A nanobody against a RelE/ParE family toxin

The target is a type II toxin-antitoxin system RelE/ParE family toxin from Bacteroidota, possibly one domain of it: MEVRFRNIYLEKLFQGIEIKKKPLYSEETVIGFKKAIIKIAMADNSVQLRKLKSLHFEALKGNRQGQYSIRVNKKYRLIFTFEQTQIVISEVVMIEELSNHYK

The starting binder is a 120-residue nanobody, numbered sequentially like the target: QVQLQESGGGLVQAGGSLRLSCAASGRTFSIYAVAWFRQTPGKEREFVAAISRSGSNTLYADSVKGRLTISRGNAKNTVSLQMNVLKPDDTAVYYCAALADREDGGLAYWGQGTQVTVSS

Backbone model:
């Protein structure tokens, strides 16, 4: 599936472009992020993407309804949307940020 | 258990072309999406290009867009990387990878690599 980045920091991170600012993510998380992007992009369609058990594909709810997530590592998930035939990458967030809240 | 072997590397002048091939044994290549990575000494492997199982989807790093083309011939159990307008910065060891949903969490089964050297 075609991948596009809404987040310029993540786009630079994927491309290996040097970022002079303080890193937002550990080297381990960057490696997991790159692997996740490649796995998403190589799925022929969303049905195939959902079959990749290691990714832990989820549809988000509440204030993130319409967004989806997959696993980056034990601590982080990749957040994206489907726009026409494209996957649009928006965030890499901690799992705790995605926990269902009383709100 | 797929085993991968790259070929087609070598020395080429800047502006030249090379065609890399990745051949699979042990299992049919058609069940895998395939990617090319490259590595220079002292650096981590850099993503170059990938192609889906069906060949309907490709992904390229920005540094290679318009110069490199990934393709697959599932009947011959191979994936190719056509490299045009080569630059000295393209000098690296190139690895093919059969992308897999591995139980150990790994990304892929890897080949041994083939050296590409681009002289100015």
């Amino acid at each position: 599936m075609e991948v596009r980045f809404r987040n310029i920091y993540l786009e630079k991170l994927f491309q290996g472009i040097e970022i002079k600012k303080k890193p937002l993510y550990s080297e381990e998380t960057v490696i997991g992020f790159k692997k996740a992007i490649i796995k998403i992009a190589m799925a022929d369609n969303s049905v195939q993407l959902r079959k990749l058990k290691s990714l832990h594909f989820e549809a988000l709810k509440g204030n993130r309804q319409g967004q989806y997530s997959i696993r980056v590592n034990k601590k982080y998930r990749l957040i994206f949307t489907f726009e026409q035939t494209q996957i649009v990458i928006s965030e890499v967030v901690m799992i705790e940020e995605l926990s269902n809240h009383y709100k | 258990q797929v085993q991968l072997q790259e070929s087609g590397g070598g020395l080429v002048q800047a502006g030249g072309s090379l065609r890399l091939s990745c051949a699979a044994s042990g299992r049919t290549f058609s069940i895998y999406a395939v990617a090319w990575f490259r590595q220079t000494p002292g650096k981590e492997r850099e993503f170059v290009a990938a192609i889906s199982r069906s060949g309907s989807n490709t992904l390229y790093a920005d540094s290679v867009k318009g110069r490199l083309t990934i393709s697959r011939g599932n009947a011959k159990n191979t994936v190719s990387l056509q490299m045009n307008v080569l630059k000295p910065d393209d000098t690296a060891v190139y690895y093919c990878a059969a992308l897999a949903d591995r139980e150990d969490g790994g990304l892929a089964y890897w080949g041994q690599g083939t050296q590409v050297t681009v002289s100015s």

The site is mostly helical. The target offers hydrophobic side chains at F14, I38 and M42, lysines at K34, K35 and K39, an acidic loop residue at D44, and a further patch from K51 to S54. All structures and binding effects here are computed rather than measured, and may be mistaken. Each trial modifies the running best, initially the starting binder.

1. S54N in CDR2 with D101G in CDR3 is likely, relative to the running best, detrimental to binding. Binder S54 hydrogen-bonds to target D44, while D101 rests against target L52 and hydrogen-bonds to target K53 and S54. Glycine removes that side chain and may loosen the loop. The variant has no reliable pose, and either substitution could be responsible.

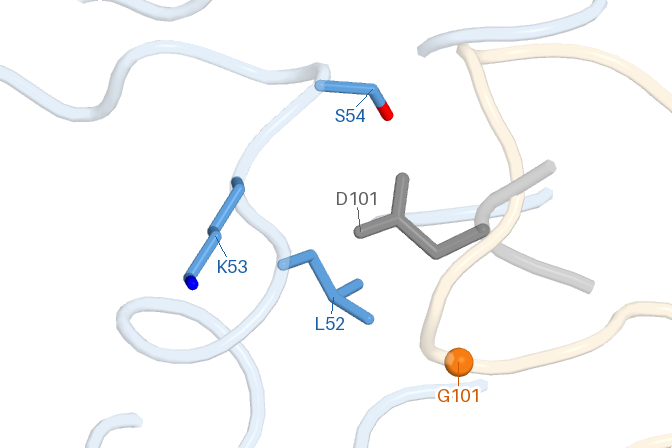
D101G overlaid on the earlier pose by target L52, K53 and S54, with the old side chain gray, the new orange and target residues blue. Dashes in these pictures mark polar contacts in a single prediction; some don't hold up in repeat predictions, and the text doesn't count them.

2. R53S in CDR2 with G106E in CDR3: predicted binding improves over the running best. Binder R53 only grazes target D44 and Q48, and serine makes no lasting contact. E106 brushes target K35 where glycine had no steady partner, while binder S52 loses its hydrogen bond to target D44. These contacts explain little, though a more negative binder may suit the nearby lysines. Both substitutions carry forward.

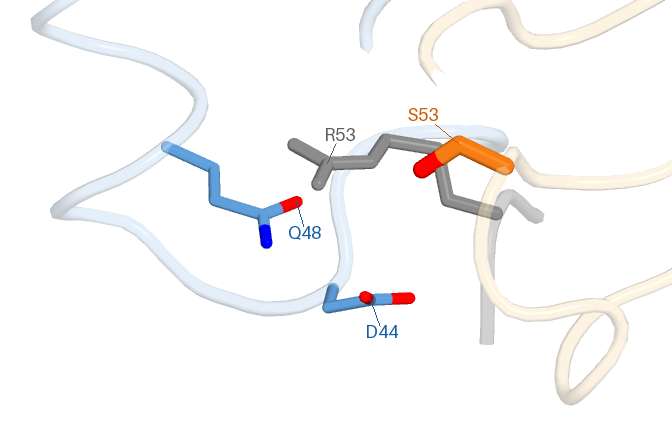
R53S with target D44 and Q48.

3. The L59G and G105S variant's predicted binding falls far below the running best. In CDR2, L59 lies against target F14, whereas G105 in CDR3 only skims target R71. No dependable pose emerges. Stripping the leucine from an aromatic partner is the more obvious suspect, but it is not tested alone.

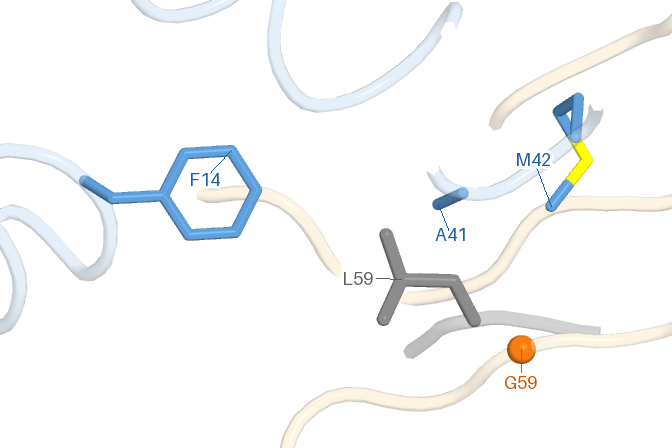
L59G with target F14, A41 and M42.

4. Versus the running best, S52W with L107E is predicted to bind much worse. The small S52 of CDR2 fits against target M42, and L107 of CDR3 leans on target K35 and K39. The variant cannot be placed with confidence. Tryptophan may crowd the methionine, and glutamate, despite its complementary charge, offers the lysines' carbon chains less nonpolar surface.

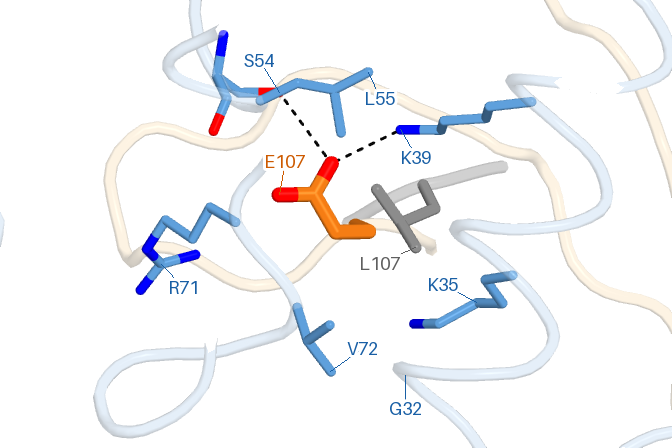
L107E with target K35, K39 and R71.

5. N57K in CDR2 with D101Y in CDR3 is likely to be strongly detrimental to binding, relative to the running best. Binder N57 sits loosely by target M1 and A41 through D44, and D101 hydrogen-bonds to target K53 and S54. The new pose is uncertain. Lysine could in principle pair with target D44, but a bulky tyrosine probably cannot reproduce the aspartate's bonds.

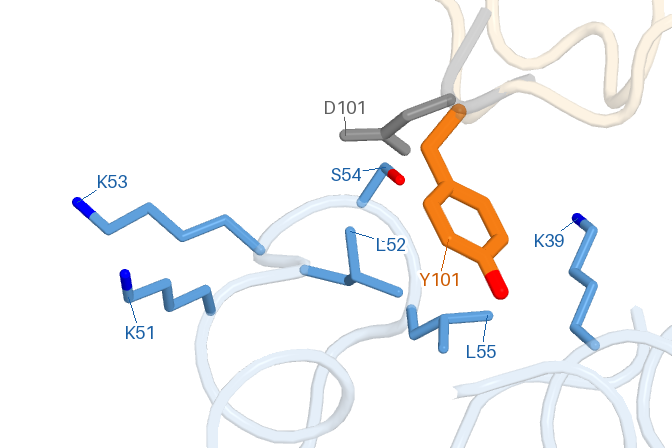
D101Y with target K51, L52, K53 and S54.

6. N57H with A100Y: predicted binding deteriorates versus the running best. Histidine, like asparagine, makes only glancing contact with target A41 through D44. In CDR3, Y100 gains a backbone hydrogen bond to target K39, which alanine merely grazes. The contacts do not explain the decline, so an added hydrogen bond is no guarantee of progress.

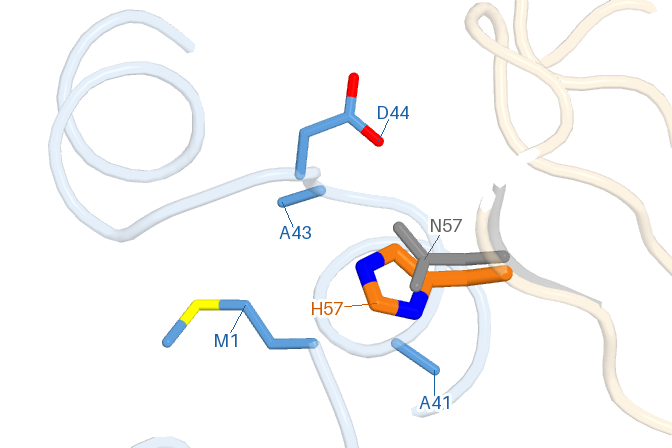
N57H with target M1, A41, A43 and D44.

7. The I31D and A100P variant's predicted binding far outperforms the running best. Position 31 in CDR1 has no steady contact before or after, while P100 forms a backbone hydrogen bond to target K39. Binder R45 gains one to target K34, and N57 now nestles against target M42 and bonds to its backbone. Binder S54 loses its bond to target D44, and D101 and L107 lose packing against target S54 and K39, respectively. Since tyrosine also bonded to K39, proline's advantage may be a stiffer CDR3, though D31 could contribute. Both substitutions carry forward.

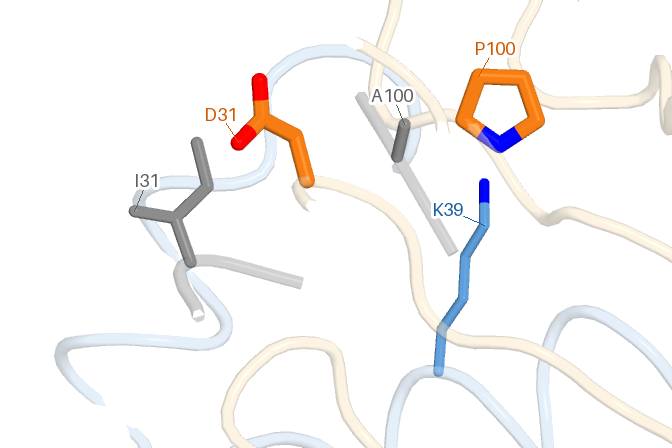
A100P and I31D, with target K39.

8. Versus the running best, S52Y with L107F is expected to bind much worse. Binder S52 sits against target M42, and L107 now only brushes target K35. With aromatic rings at both positions, no trustworthy pose is found. As with tryptophan, the space beside the methionine may be too tight.

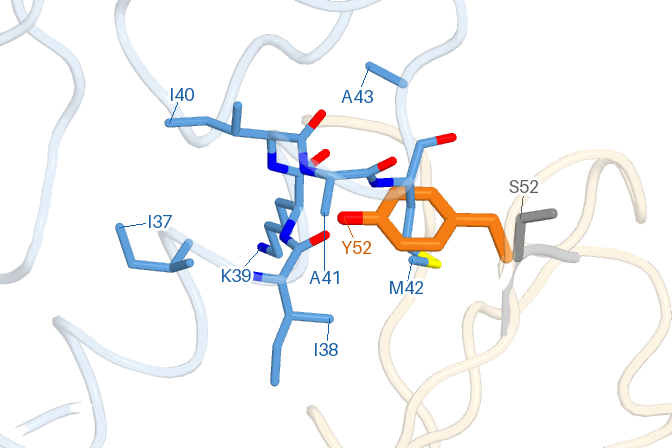
S52Y overlaid on the earlier pose, with target I38, A41 and M42.

9. E103Y with E106Y, both in CDR3, is likely detrimental to binding relative to the running best. E103 lightly contacts target S54, H56 and R71, and tyrosine keeps only the first. E106 by now has a salt bridge to target R71, a backbone hydrogen bond to K35 and packing against N73, all of which Y106 loses. Binder L99 also leaves target K35. Removing two acids beside a basic surface plausibly accounts for the decline.

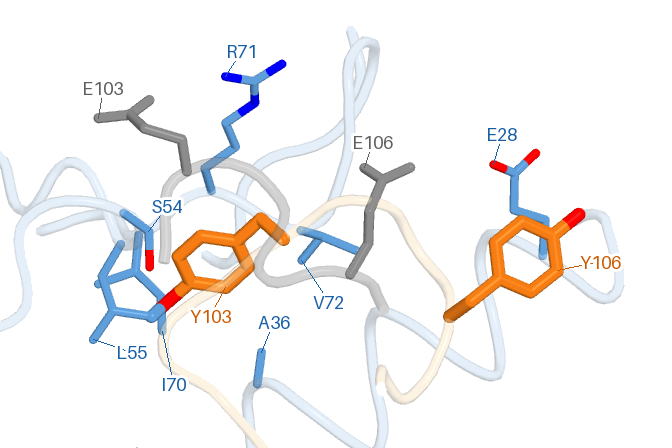
E103Y and E106Y, the old binder overlaid on the new pose, with target S54 and R71.

10. D101S with E106R: predicted binding deteriorates sharply versus the running best. Binder D101 contacts target L52 and hydrogen-bonds to target S54, while E106 pairs with target R71. The model settles on no convincing pose. Serine shortens the first side chain and drops its charge, and arginine probably turns an attraction into a repulsion.

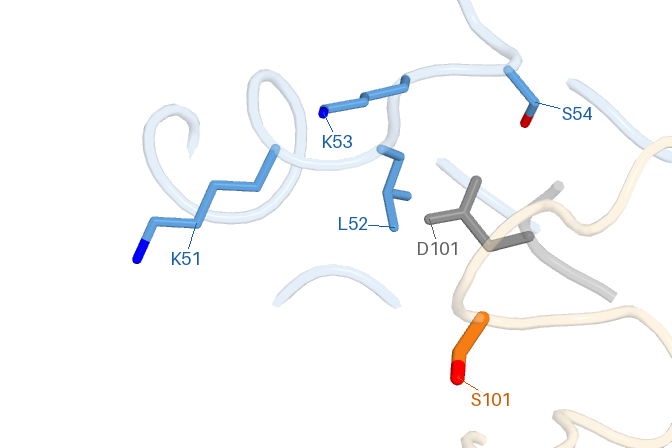
D101S overlaid on the earlier pose, with target K51 through S54.

11. The L59N and L107R variant's predicted binding greatly underperforms the running best. Binder L59 covers target F14 and A41, and L107 lies at the edge of target K35. The variant's placement is unreliable. Asparagine is a poor partner for a hydrophobic patch, and arginine brings positive charge toward a lysine, so both may hurt.

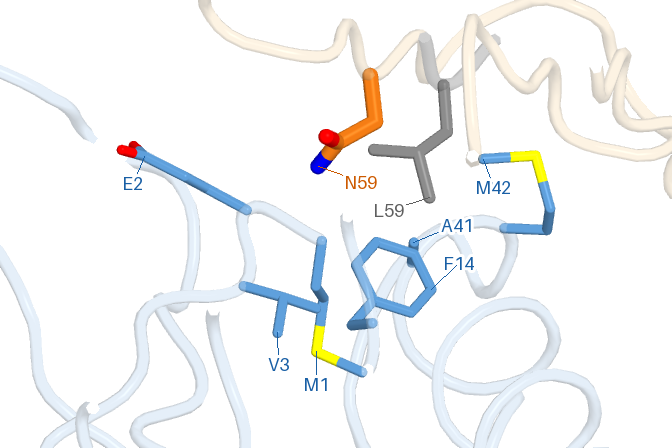
L59N with target F14, A41 and M42.

12. Versus the running best, A50T in CDR2 with G105P in CDR3 is predicted to bind much worse. Threonine keeps alanine's contact with target M42, and position 105 trades a light touch on target K35 for one on target S54. The pose shifts: binder S52 and S54 gain hydrogen bonds to target D44, but R45 loses target K34 and N57 loses target M42. Extra bulk at 50 or a constrained backbone at 105 could drive the movement.

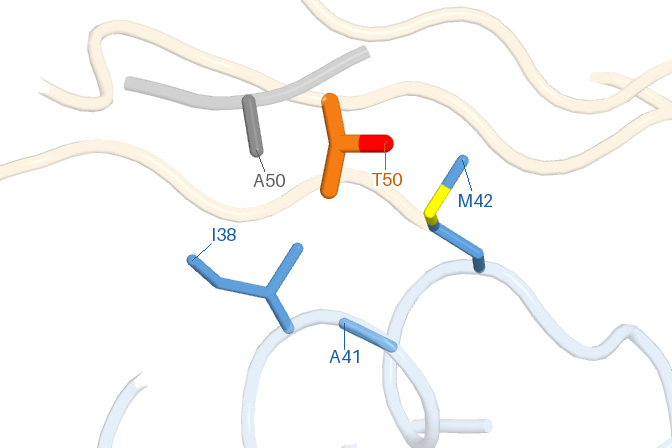
A50T with target I38, A41 and M42.

13. S56Y in CDR2 with D101N is likely, relative to the running best, highly detrimental to binding. Tyrosine gives up serine's faint contact with target D44. N101 still meets target L52 but loses the hydrogen bond to target S54, while binder N57 and L99 come away from target M42 and K35. Asparagine closely matches aspartate in shape, so the charge may matter, although Y56 confounds the comparison.

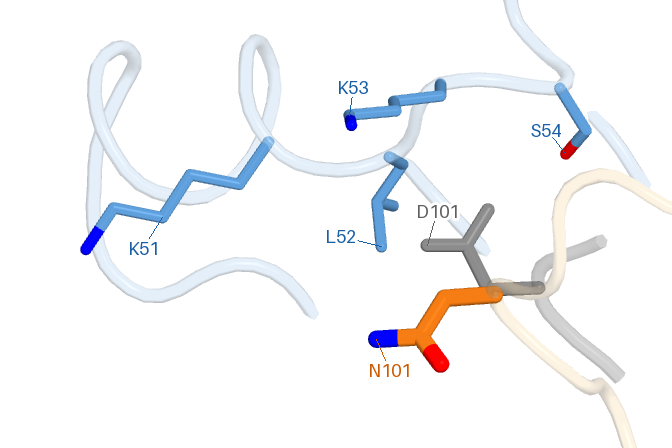
D101N with target K51 through S54.

14. N57W with R102N: predicted binding drops far below the running best. Binder N57 lies against target M42 and hydrogen-bonds to both its backbone and D44, whereas R102 in CDR3 just reaches target S54. No credible pose results. Tryptophan replaces the better-connected residue, and its rigid ring is unlikely to preserve both bonds.

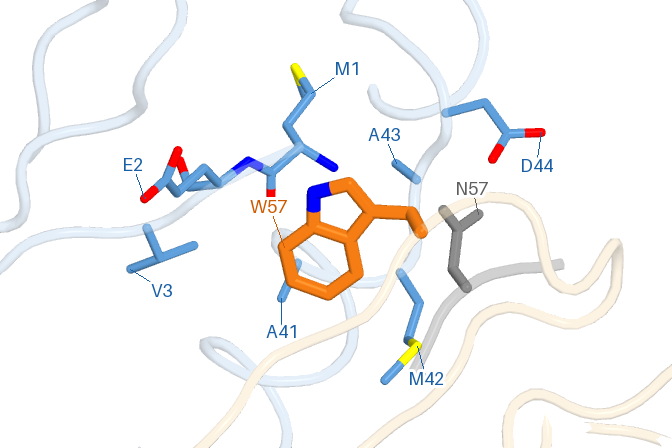
N57W with target M1, M42 and D44.

15. The S52T and L107R variant's predicted binding badly underperforms the running best. The original binder residues adjoin target M42 and, loosely, K35, and the new arrangement is undetermined. Even one added methyl might crowd position 52, but L107R also appeared in trial 11 and could explain the loss by itself.

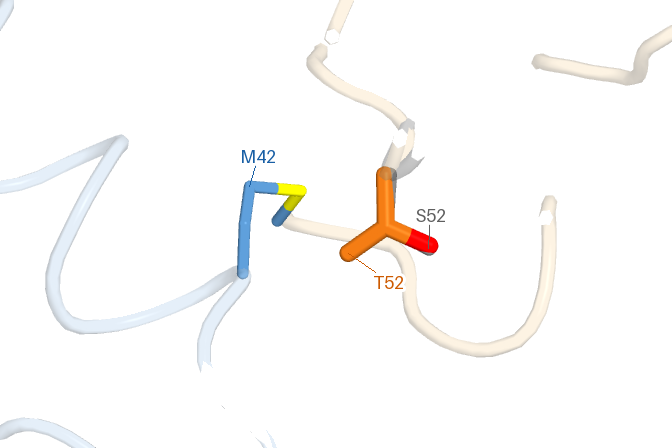
S52T overlaid on the earlier pose, with target M42.

16. Versus the running best, L99V with P100I, both in CDR3, is expected to bind worse. Leucine presses against target K35 and I38, but the shorter valine only skims I38 and K39. Isoleucine loses the backbone hydrogen bond to target K39. Binder S54 and S56 gain bonds to target D44 and L107 regains K39, yet the R45 and N57 contacts gained in trial 7 disappear. This fits the idea that proline helps set the pose, without isolating it.

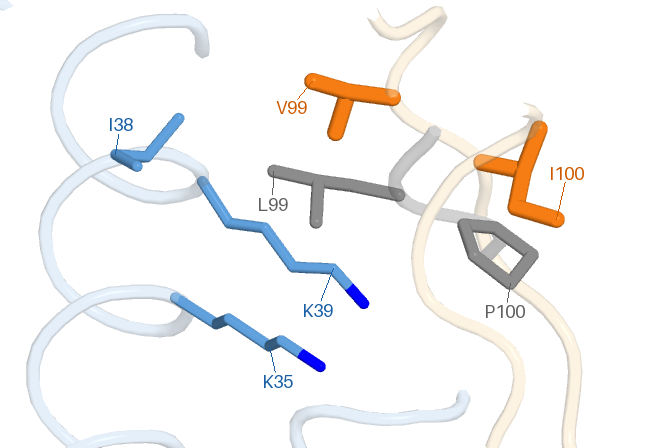
L99V and P100I with target K35, I38 and K39.

17. N57R with A108D is likely, relative to the running best, beneficial for binding. R57 stays against target M42 and exchanges asparagine's hydrogen bonds for a salt bridge to target D44. In CDR3, alanine only grazes target K35, whereas D108 lies against it and forms salt bridges to both K35 and K39. Binder L59 loses contact with target A41. Charge matching at both positions plausibly explains the gain, and both substitutions carry forward.

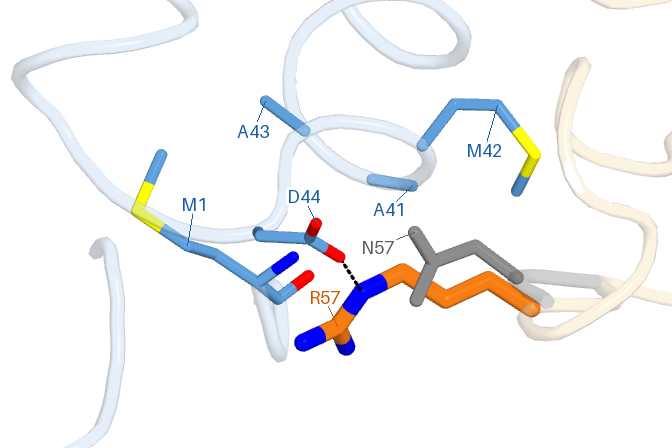
N57R with target M42 and D44.

18. A35M in CDR1 with R57H: predicted binding deteriorates greatly versus the running best. Methionine contacts target I38 more fully than alanine, but binder F37 loses target K34 and I38, and L99 loses K35. H57 keeps target M42 but has only a hydrogen bond to D44. Binder D104 gains contacts with target L52 and K53, while binder D62 nears the like-charged target E11. Methionine may displace its neighbors, and the lost salt bridge may add to the cost.

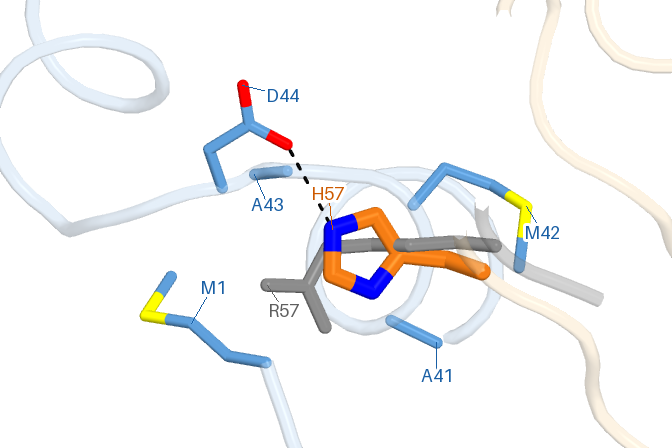
R57H with target M42 and D44.

The overall best comes from trial 17 and carries I31D, R53S, N57R, A100P, G106E and A108D. It has a confidently modelled interface and is predicted to bind far better than the start: QVQLQESGGGLVQAGGSLRLSCAASGRTFSDYAVAWFRQTPGKEREFVAAISSSGSRTLYADSVKGRLTISRGNAKNTVSLQMNVLKPDDTAVYYCAALPDREDGELDYWGQGTQVTVSS

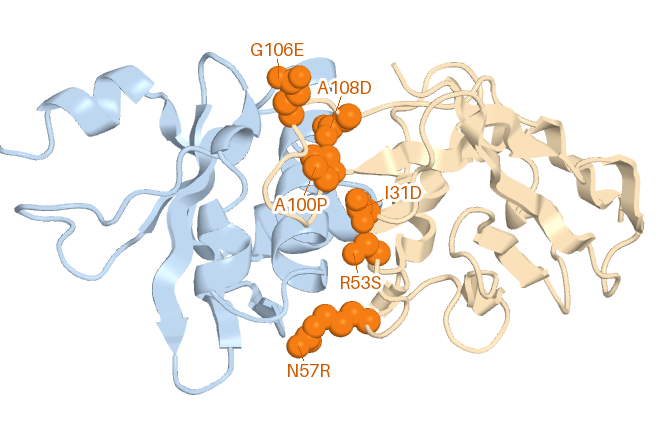
The final complex, target pale blue and binder pale orange, with side chains that differ from the start as orange spheres.

The predictions favor a snug hydrophobic center. Binder F37, F47, L59 and L99 cover target F14 and I38, while small residues at 33, 50 and 52 surround target M42. Framework residues extend the interface, with binder R45 meeting target I31 and K34, D62 meeting Q15, and W110 meeting K35.

Around that center, the models favor complementary charge: arginine at binder 57 for target D44, and aspartate at 108 for target K35 and K39. They also favor proline at 100 and keeping the acids at 101, 103 and 106, although in the final model D101 bonds through the backbone to target Q48 and E106 is not among the main contacts.

Variants with lower predicted binding suggest avoiding added bulk at binder 35, 50 and 52, rings at 57, loss of leucine at 59, 99 or 107, and new positive charge at 106 or 107. Because every trial changes two residues, each of these preferences remains an inference.